Lecture notes: a minibinder against a bacterial DNA-binding HTH domain protein

The target is a DNA binding HTH domain-containing protein from Bacteria.

Target sequence: MIDEKAKEIEKALLELDRMFLKGEEGKIYHIMIDALDKSLIKNMLMVTFGNQIKAARLLGINRNTLRAKIRRLGISLSEAKL

Starting binder sequence: MKYKELYKEFEELVKELPDKSPLVKPFYEIVIKILDFYDELAEEGIVDPEQSEFMKINALEEGIEFLEKLKEELENQ

Here is the predicted structure of the unmutated complex.
């Protein structure tokens, strides 16, 4: 199911992020994790025409988590409209 | 064609790098899960097959770009 796959991706991203809390190598992997997360979110905002409630549902996360990610990752809502 | 070529390139690059960093395999697995997720969006009718393929191509290009950057950083040590 779609939301189950999205939840698996989120868990994997969080686990990878925890593994990299230390060392210089962690900076590269944090950049990499953030880029994947940003691309996922931008794509879901694009396919839901900017509807954050629907995008959060597709991503298997709650609305507040999505809003926090949009702010942290610097995602432009004007880019996501189409 | 472009998807299959990128998928092959991504897999070859992943195989080259695991001896250098133990975290490449978890990264590979996340990218594969993302490809499967985009496939399911098309199967459920949420996106059309062309949109799904476009998103998958971009995910592979992004994955390849980061592995190439990691390879460069390891070579510059």
């Amino acid at each position: 199911m779609i939301d189950e796959k999205a939840k698996e991706i989120e868990k994997a991203l969080l686990e990878l992020d925890r593994m990299f809390l230390k060392g210089e190598e962690g900076k590269i992997y944090h950049i990499m994790i953030d880029a994947l997360d940003k691309s996922l979110i931008k794509n879901m905002l694009m396919v839901t025409f900017g509807n954050q409630i629907k995008a959060a549902r597709l991503l298997g996360i709650n609305r507040n988590t999505l809003r926090a990610k949009i702010r942290r990752l610097g995602i432009s809502l004007s880019e996501a409209k189409l | 064609m472009k998807y299959k070529e990128l998928y092959k390139e991504f897999e070859e690059l992943v195989k080259e790098l695991p001896d250098k960093s133990p975290l490449v395999k978890p990264f590979y697995e996340i990218v594969i899960k993302i490809l499967d997720f985009y496939d399911e969006l098309a199967e459920e009718g949420i996106v059309d097959p062309e949109q799904s393929e476009f998103m998958k191509i971009n995910a592979l290009e992004e994955g390849i770009e980061f592995l190439e950057k990691l390879k460069e950083e390891l070579e510059n040590q």

Every structure here, and the direction of every change in binding, was computed; none of it was confirmed by measurement.

1. The first design carried the mutation F37W. Phe37 sat in helix 2 of the binder, where it packed against the target's Ile2, Ala6, Ile9, Leu40 and Met44. Carrying F37W, the binder was predicted to be severely impaired in binding relative to the starting design, so Phe37 was kept. Trp37 still touched Ala6, Ile9, Leu40 and Met44 and reached Lys5, Leu58 and Leu59, but it lost Ile2. Elsewhere, the binder's Lys33 lost its salt bridge with the target's Glu8. A likely reason is size: the bulkier indole may have fitted this site only by disturbing its neighbors.

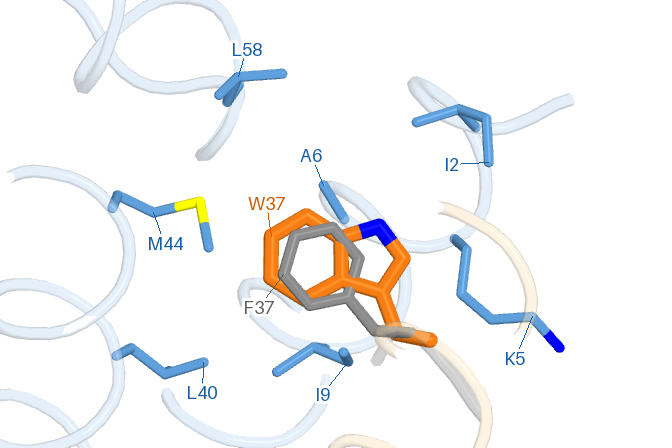
Close-up of F37W, with the old side chain in gray, the new one in orange, and the target's Ile2, Lys5, Ala6, Ile9, Leu40, Met44 and Leu58 in blue. Dashes in these pictures mark polar contacts in a single prediction; the text follows the consensus of the predictions, so the two can differ.

2. The next design combined two mutations in helix 3, F66M and E73Y. Phe66 had packed on the target's Met32, and Glu73 had packed on the target's Ile28. The interaction between the target and the F66M, E73Y variant was predicted to benefit, and the pair became the working design. Met66 touched Ile31, Met32 and Ala35 of the target. Tyr73 packed on Glu24, Glu25 and Ile28, and its side chain hydrogen-bonded to the backbone of Glu25. Both new side chains made more contacts than the old ones, and replacing Glu73 also removed a negative charge from beside two target glutamates, which may have helped. Because the mutations came together, neither can be given the credit alone.

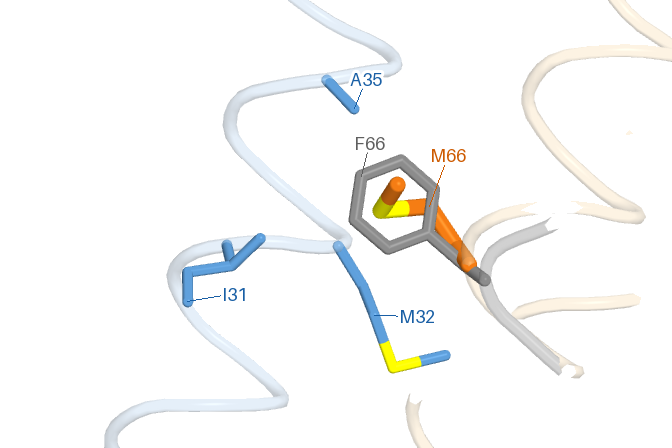
Close-up of F66M, with the target's Ile31, Met32 and Ala35.

3. Y38K changed a helix 2 residue. Tyr38 packed on the target's Leu40 and hydrogen-bonded to its Asn43. We looked at Y38K against the working design, and the predicted call was a large reduction in binding. Tyr38 stayed. The model did not place Lys38 with any confidence, so its contacts cannot be described. The loss does fit the chemistry of the swap, since lysine has no aromatic ring to lay against Leu40 and brings a positive charge instead.

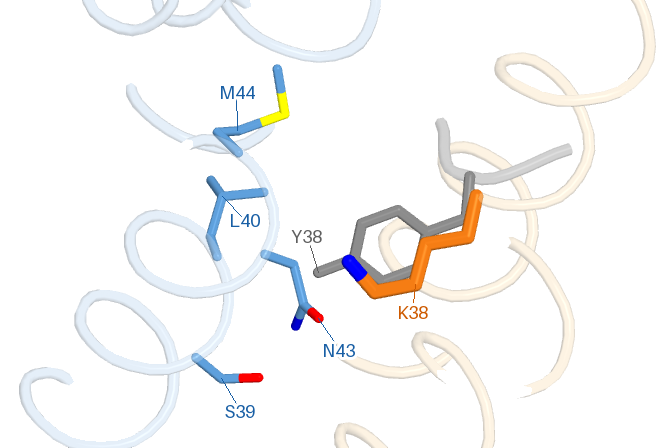
Close-up of Y38K, with the target's Ser39, Leu40, Asn43 and Met44.

4. A59T changed a helix 3 position where the small Ala59 made no lasting contact with the target. The predicted change in binding for A59T was an increase, and the mutation was carried into the working design. Thr59 formed a hydrogen bond with the target's Ser39. In the same model, the binder's Tyr38 gained packing on Asn43 and Met44, and its Glu40 formed a salt bridge with the target's Lys5, while a few contacts from Lys33, Ile34 and Glu62 were lost. The simplest inference is that a small polar side chain suits a spot facing a serine, though the shifts elsewhere may also have contributed.

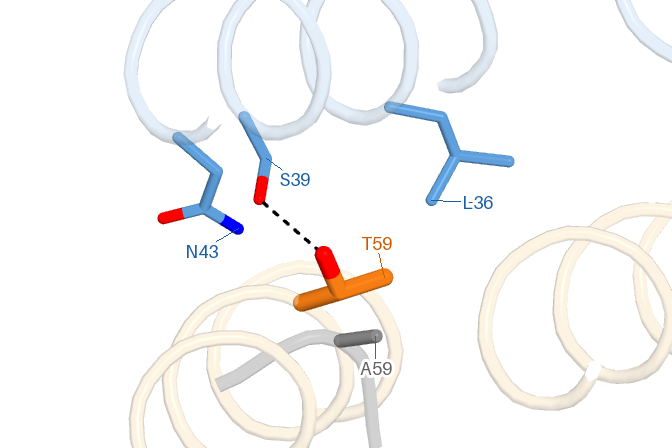
Close-up of A59T, with the target's Leu36, Ser39 and Asn43.

5. I46V trimmed one methylene group from a residue in the loop between helices 2 and 3. Ile46 packed on the target's Leu58. Carrying I46V, the binder was predicted to be essentially unchanged in binding relative to the working design, and Ile46 was retained. Val46 packed on the same leucine. Both side chains are branched and greasy, so the swap probably altered little that mattered.

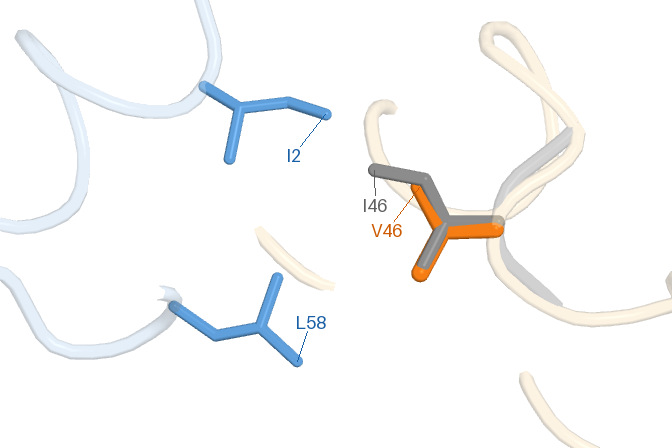
Close-up of I46V, with the target's Ile2 and Leu58.

6. L23F and E40D were made together, both in helix 2. Leu23 packed on the target's Tyr29. Glu40 packed on Met1, Ile2 and Lys5 and held a salt bridge with Lys5. The interaction between the target and this double variant was predicted to be more or less unaffected, so the working design stood. Phe23 reached much further, touching Leu16, Phe20, Tyr29, Met32 and Ile33. Asp40 kept the salt bridge but packed only on Ile2. A gain at one position could have hidden a loss at the other, and this design cannot separate them. It does show that extra contacts need not bring a predicted gain.

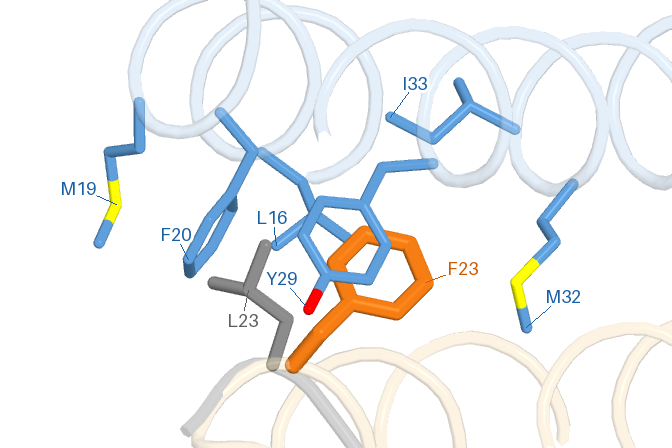
Close-up of L23F, with the target's Leu16, Met19, Phe20, Tyr29, Met32 and Ile33.

7. L41M exchanged one hydrophobic side chain for another in helix 2. Leu41 packed on the target's Ile2 and Met44. We looked at L41M on its own, and the predicted call was that it did next to nothing to binding. The working design kept Leu41. Met41 held both contacts and added Leu58, while the binder's Met55 lost its packing on Met44. The two residues are similar in size and greasiness, which is probably why the swap was tolerated.

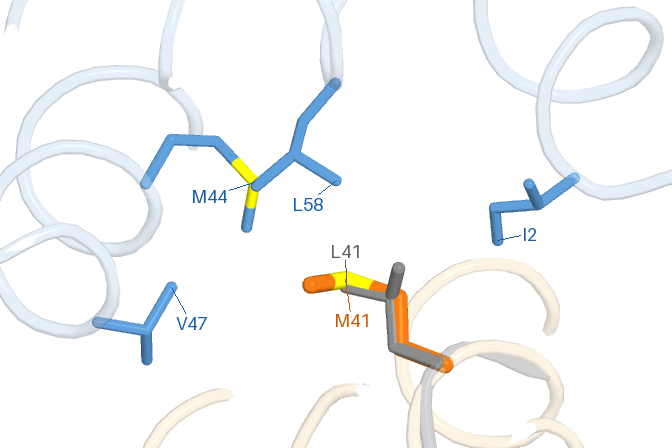
Close-up of L41M, with the target's Ile2, Met44, Val47 and Leu58.

8. V47A shortened a loop residue. The binder's Val47 packed on a target residue that happens to share its name and number, the target's Val47. For V47A, the predicted change in binding was close to none, and the mutation was not adopted. Ala47 only grazed the target's valine. Around it, Thr59 lost its hydrogen bond with the target's Ser39, but the binder's Asn58 gained one to the same serine. The original contact was a single small one, so it may have been worth little.

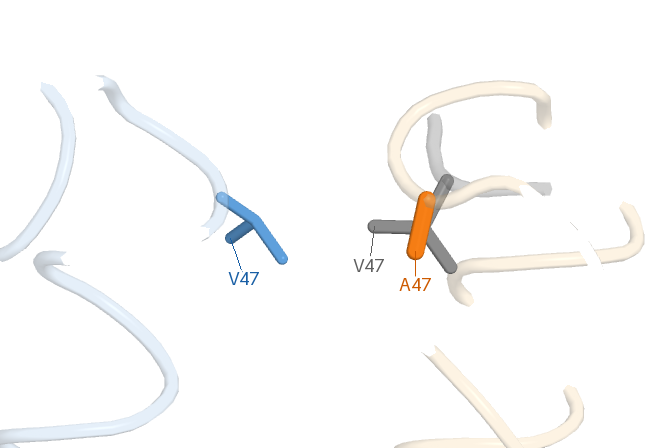
Close-up of V47A, with the target's Val47.

9. V47G went further at the same loop position, removing the side chain altogether from the residue that packed on the target's Val47. Carrying V47G, the binder was again predicted to be about unchanged in binding relative to the working design, which kept its valine. Gly47 made only a marginal contact, while the binder's Ile46 picked up packing on the target's Val47. Together with V47A, this suggests that the side chain at position 47 contributes little.

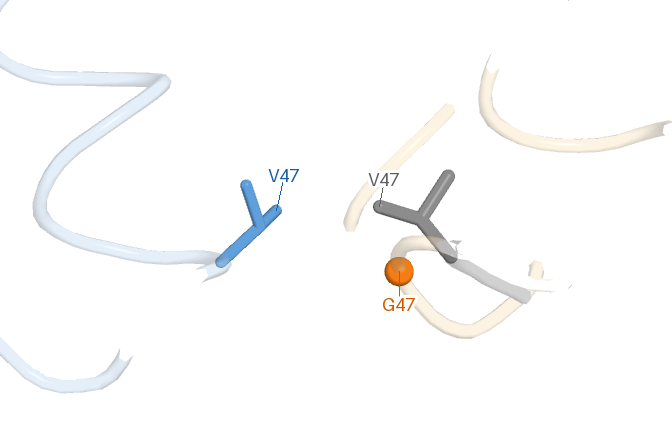
Close-up of V47G, with the target's Val47.

10. F27H and F54I replaced two aromatic residues at once. Phe27, in helix 2, packed on the target's Met32 and Leu36; Phe54, in helix 3, packed on its Met46. The interaction between the target and this variant was predicted to suffer, and both phenylalanines were kept. His27 touched the same two residues as before, whereas Ile54 lost its hold on Met46. Histidine is more polar than phenylalanine and so less suited to a greasy surface, but the lost Met46 contact could matter as much. The pair was never split, so the blame stays shared.

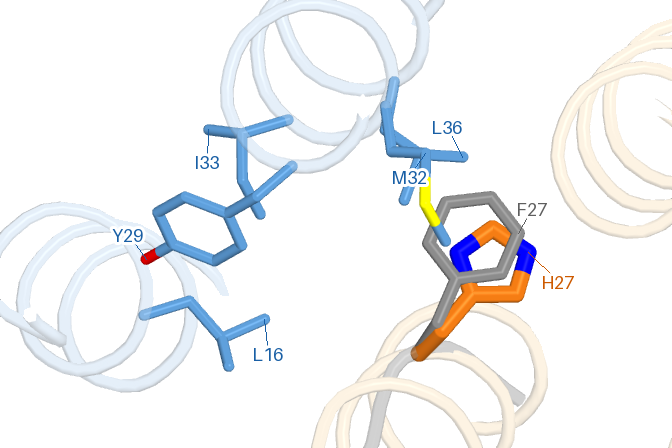
Close-up of F27H, with the target's Leu16, Tyr29, Met32, Ile33 and Leu36.

11. M66F and K69E were both in helix 3. Met66 packed on the target's Ile31, Met32 and Ala35; Lys69 had no steady contact with the target. We looked at the pair together, and the predicted call was a large reduction in binding. The working design was left alone. Phe66 packed on Ile28, Ile31 and Met32 but no longer on Ala35, and Glu69 made no steady contact either. Nearby, Leu70 lost Met32 and Tyr73 lost Glu25. The contacts do not show how much of the harm came from each mutation.

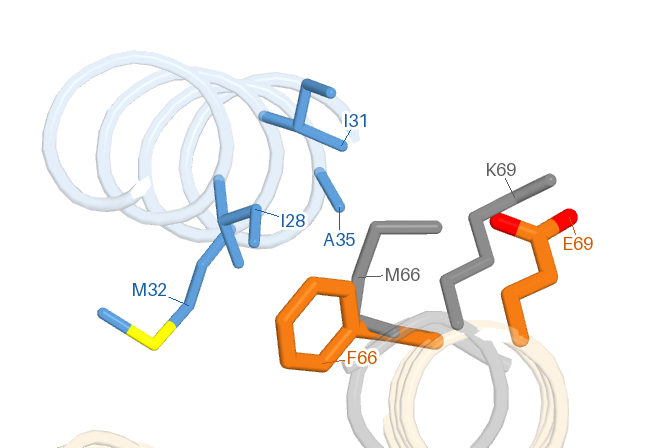
Close-up of M66F and K69E, with the target's Ile28, Ile31, Met32 and Ala35.

12. L41M and M66F were then combined. Leu41 packed on the target's Ile2 and Met44, and Met66 on its Ile31, Met32 and Ala35. For this pair, the predicted change in binding was a decrease, so neither mutation was taken up. Met41 kept both of its contacts. Phe66 touched Ile28 and Met32, losing Ile31 and Ala35. Since L41M alone had been predicted to be nearly neutral, suspicion falls on M66F, or on the two acting together. The rigid ring may follow this surface less well than methionine's flexible chain.

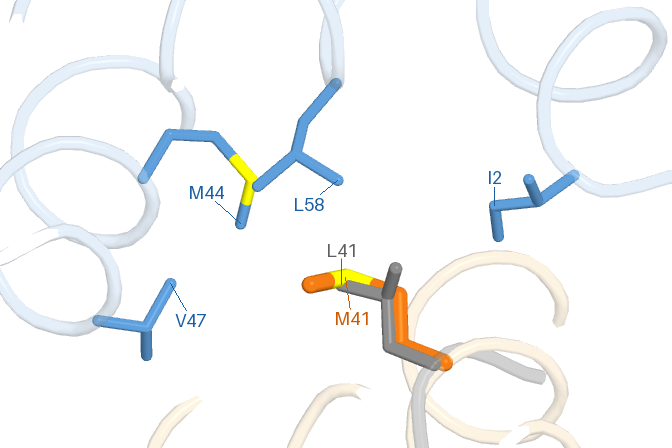
Close-up of L41M, with the target's Ile2, Met44, Val47 and Leu58.

13. M55H changed a helix 3 residue with several contacts. Met55 packed on the target's Asn43, Met44, Met46 and Val47, and its backbone hydrogen-bonded to Asn43. Carrying M55H, the binder was predicted to be impaired in binding relative to the working design, and Met55 stayed. His55 also had a hydrogen bond to Asn43 and still packed on Asn43, Met46 and Val47, but not on Met44. The likely reason is polarity: histidine is a poorer match than methionine for a largely hydrophobic patch.

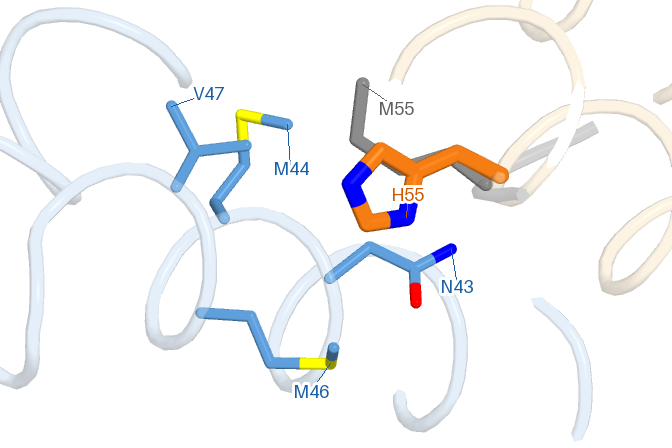
Close-up of M55H, with the target's Asn43, Met44, Met46 and Val47.

14. E40W replaced a charged helix 2 residue with a large aromatic one. Glu40 packed on the target's Met1, Ile2 and Lys5 and formed a salt bridge with Lys5. The interaction between the target and the E40W variant was predicted to be largely unaffected, and Glu40 was retained. Trp40 packed on the same three residues but, having no charge, could not form the salt bridge. Its larger hydrophobic surface may have made up for that.

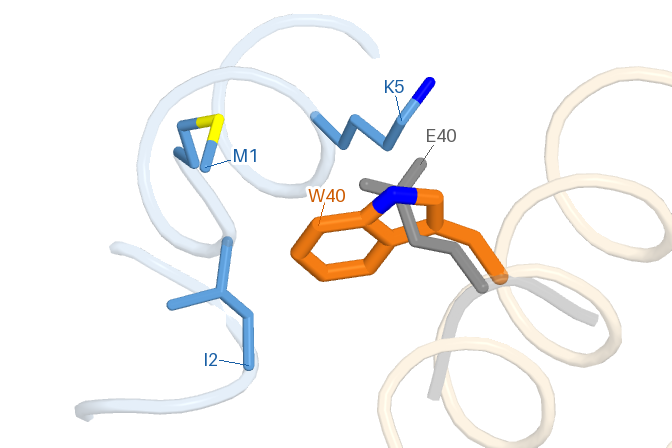
Close-up of E40W, with the target's Met1, Ile2 and Lys5.

15. Y73F removed only the hydroxyl group from Tyr73 in helix 3, which by this stage packed on the target's Glu24, Glu25 and Ile28. We looked at Y73F alone, and the predicted call was that it did little or nothing to binding. The tyrosine was kept. Phe73 packed on the same three residues. The ring therefore seems to do most of the work here, with the hydroxyl adding little.

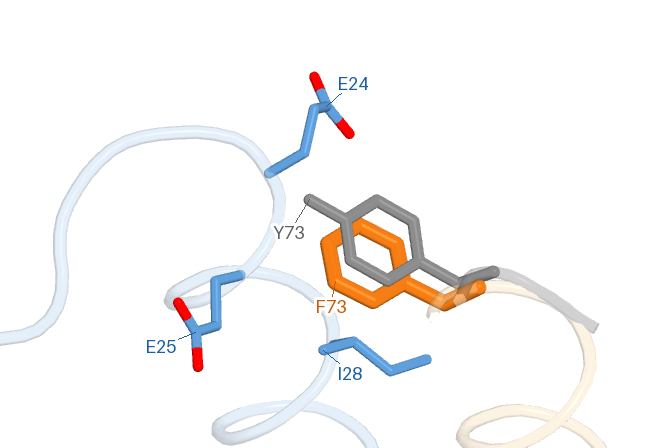
Close-up of Y73F, with the target's Glu24, Glu25 and Ile28.

16. L41F and G63A were made together. Leu41, in helix 2, packed on the target's Ile2 and Met44, while Gly63, in helix 3, had no steady contact. For this pair, the predicted change in binding was roughly none, and the working design was not altered. Phe41 kept Ile2 and Met44 and added Leu58, and Ala63 made only a slight contact with Leu36. Ile46 lost Leu58 and Met55 lost Met44, which may have offset the additions.

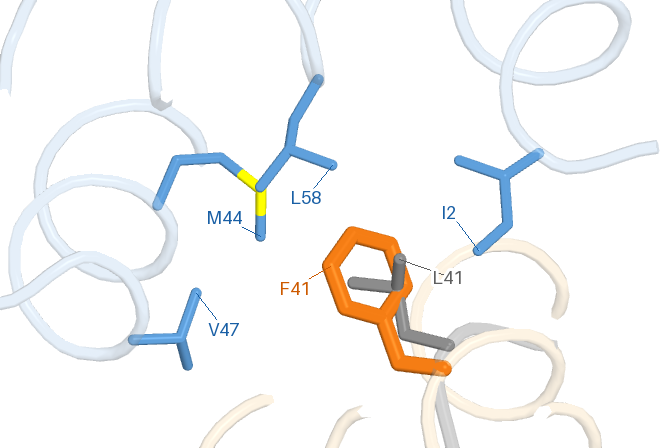
Close-up of L41F, with the target's Ile2, Met44, Val47 and Leu58.

The best design overall was therefore the working design as it stood after A59T, carrying F66M, E73Y and A59T. It was predicted to bind better than the starting design.

Final binder sequence: MKYKELYKEFEELVKELPDKSPLVKPFYEIVIKILDFYDELAEEGIVDPEQSEFMKINTLEEGIEMLEKLKEYLENQ

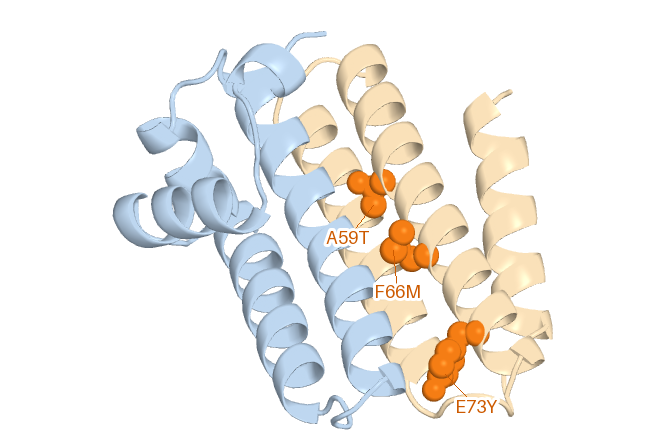
The whole final complex, with the target in pale blue, the binder in pale orange, and the side chains that differ from the start shown as orange spheres.

What this target wants from a binder

The predictions favor a greasy helix 2 laid against the target's hydrophobic helices, with a few polar contacts around it. Phe37 appears central, packing among Ile2, Ala6, Ile9, Leu40 and Met44, and the larger tryptophan was predicted to be much worse there. Tyr38 offers both a ring for Leu40 and a hydrogen bond to Asn43, and a lysine in its place was strongly disfavored. Ile30 and Ile34 also face hydrophobic target residues, but they were never varied, so their importance is only inferred.

On helix 3, the predictions favor a flexible hydrophobic side chain at position 66, near Met32 and Ala35. Methionine was part of a better design, and both returns to phenylalanine were worse, though every one of those tests included a second mutation. Methionine also looks preferable to histidine at 55. Threonine is favored over alanine at 59, close to Ser39. At 73, beside Glu24 and Glu25, an aromatic ring seems to suit, with or without its hydroxyl.

Other positions look forgiving. Position 41 accepted leucine or methionine, and phenylalanine when paired with G63A. Position 46 accepted isoleucine or valine, and position 47 could lose its side chain with little predicted effect. At 40, tryptophan was tolerated without the salt bridge to Lys5.

The predictions advise against placing a positive charge at 38 or extra bulk at 37. They also urge caution about replacing Phe27 and Phe54 together, or pairing M66F with K69E. Finally, contacts should not simply be counted: the salt bridge between the binder's Lys33 and the target's Glu8 appeared in several designs predicted to be worse, so gaining it was no sign of a better binder.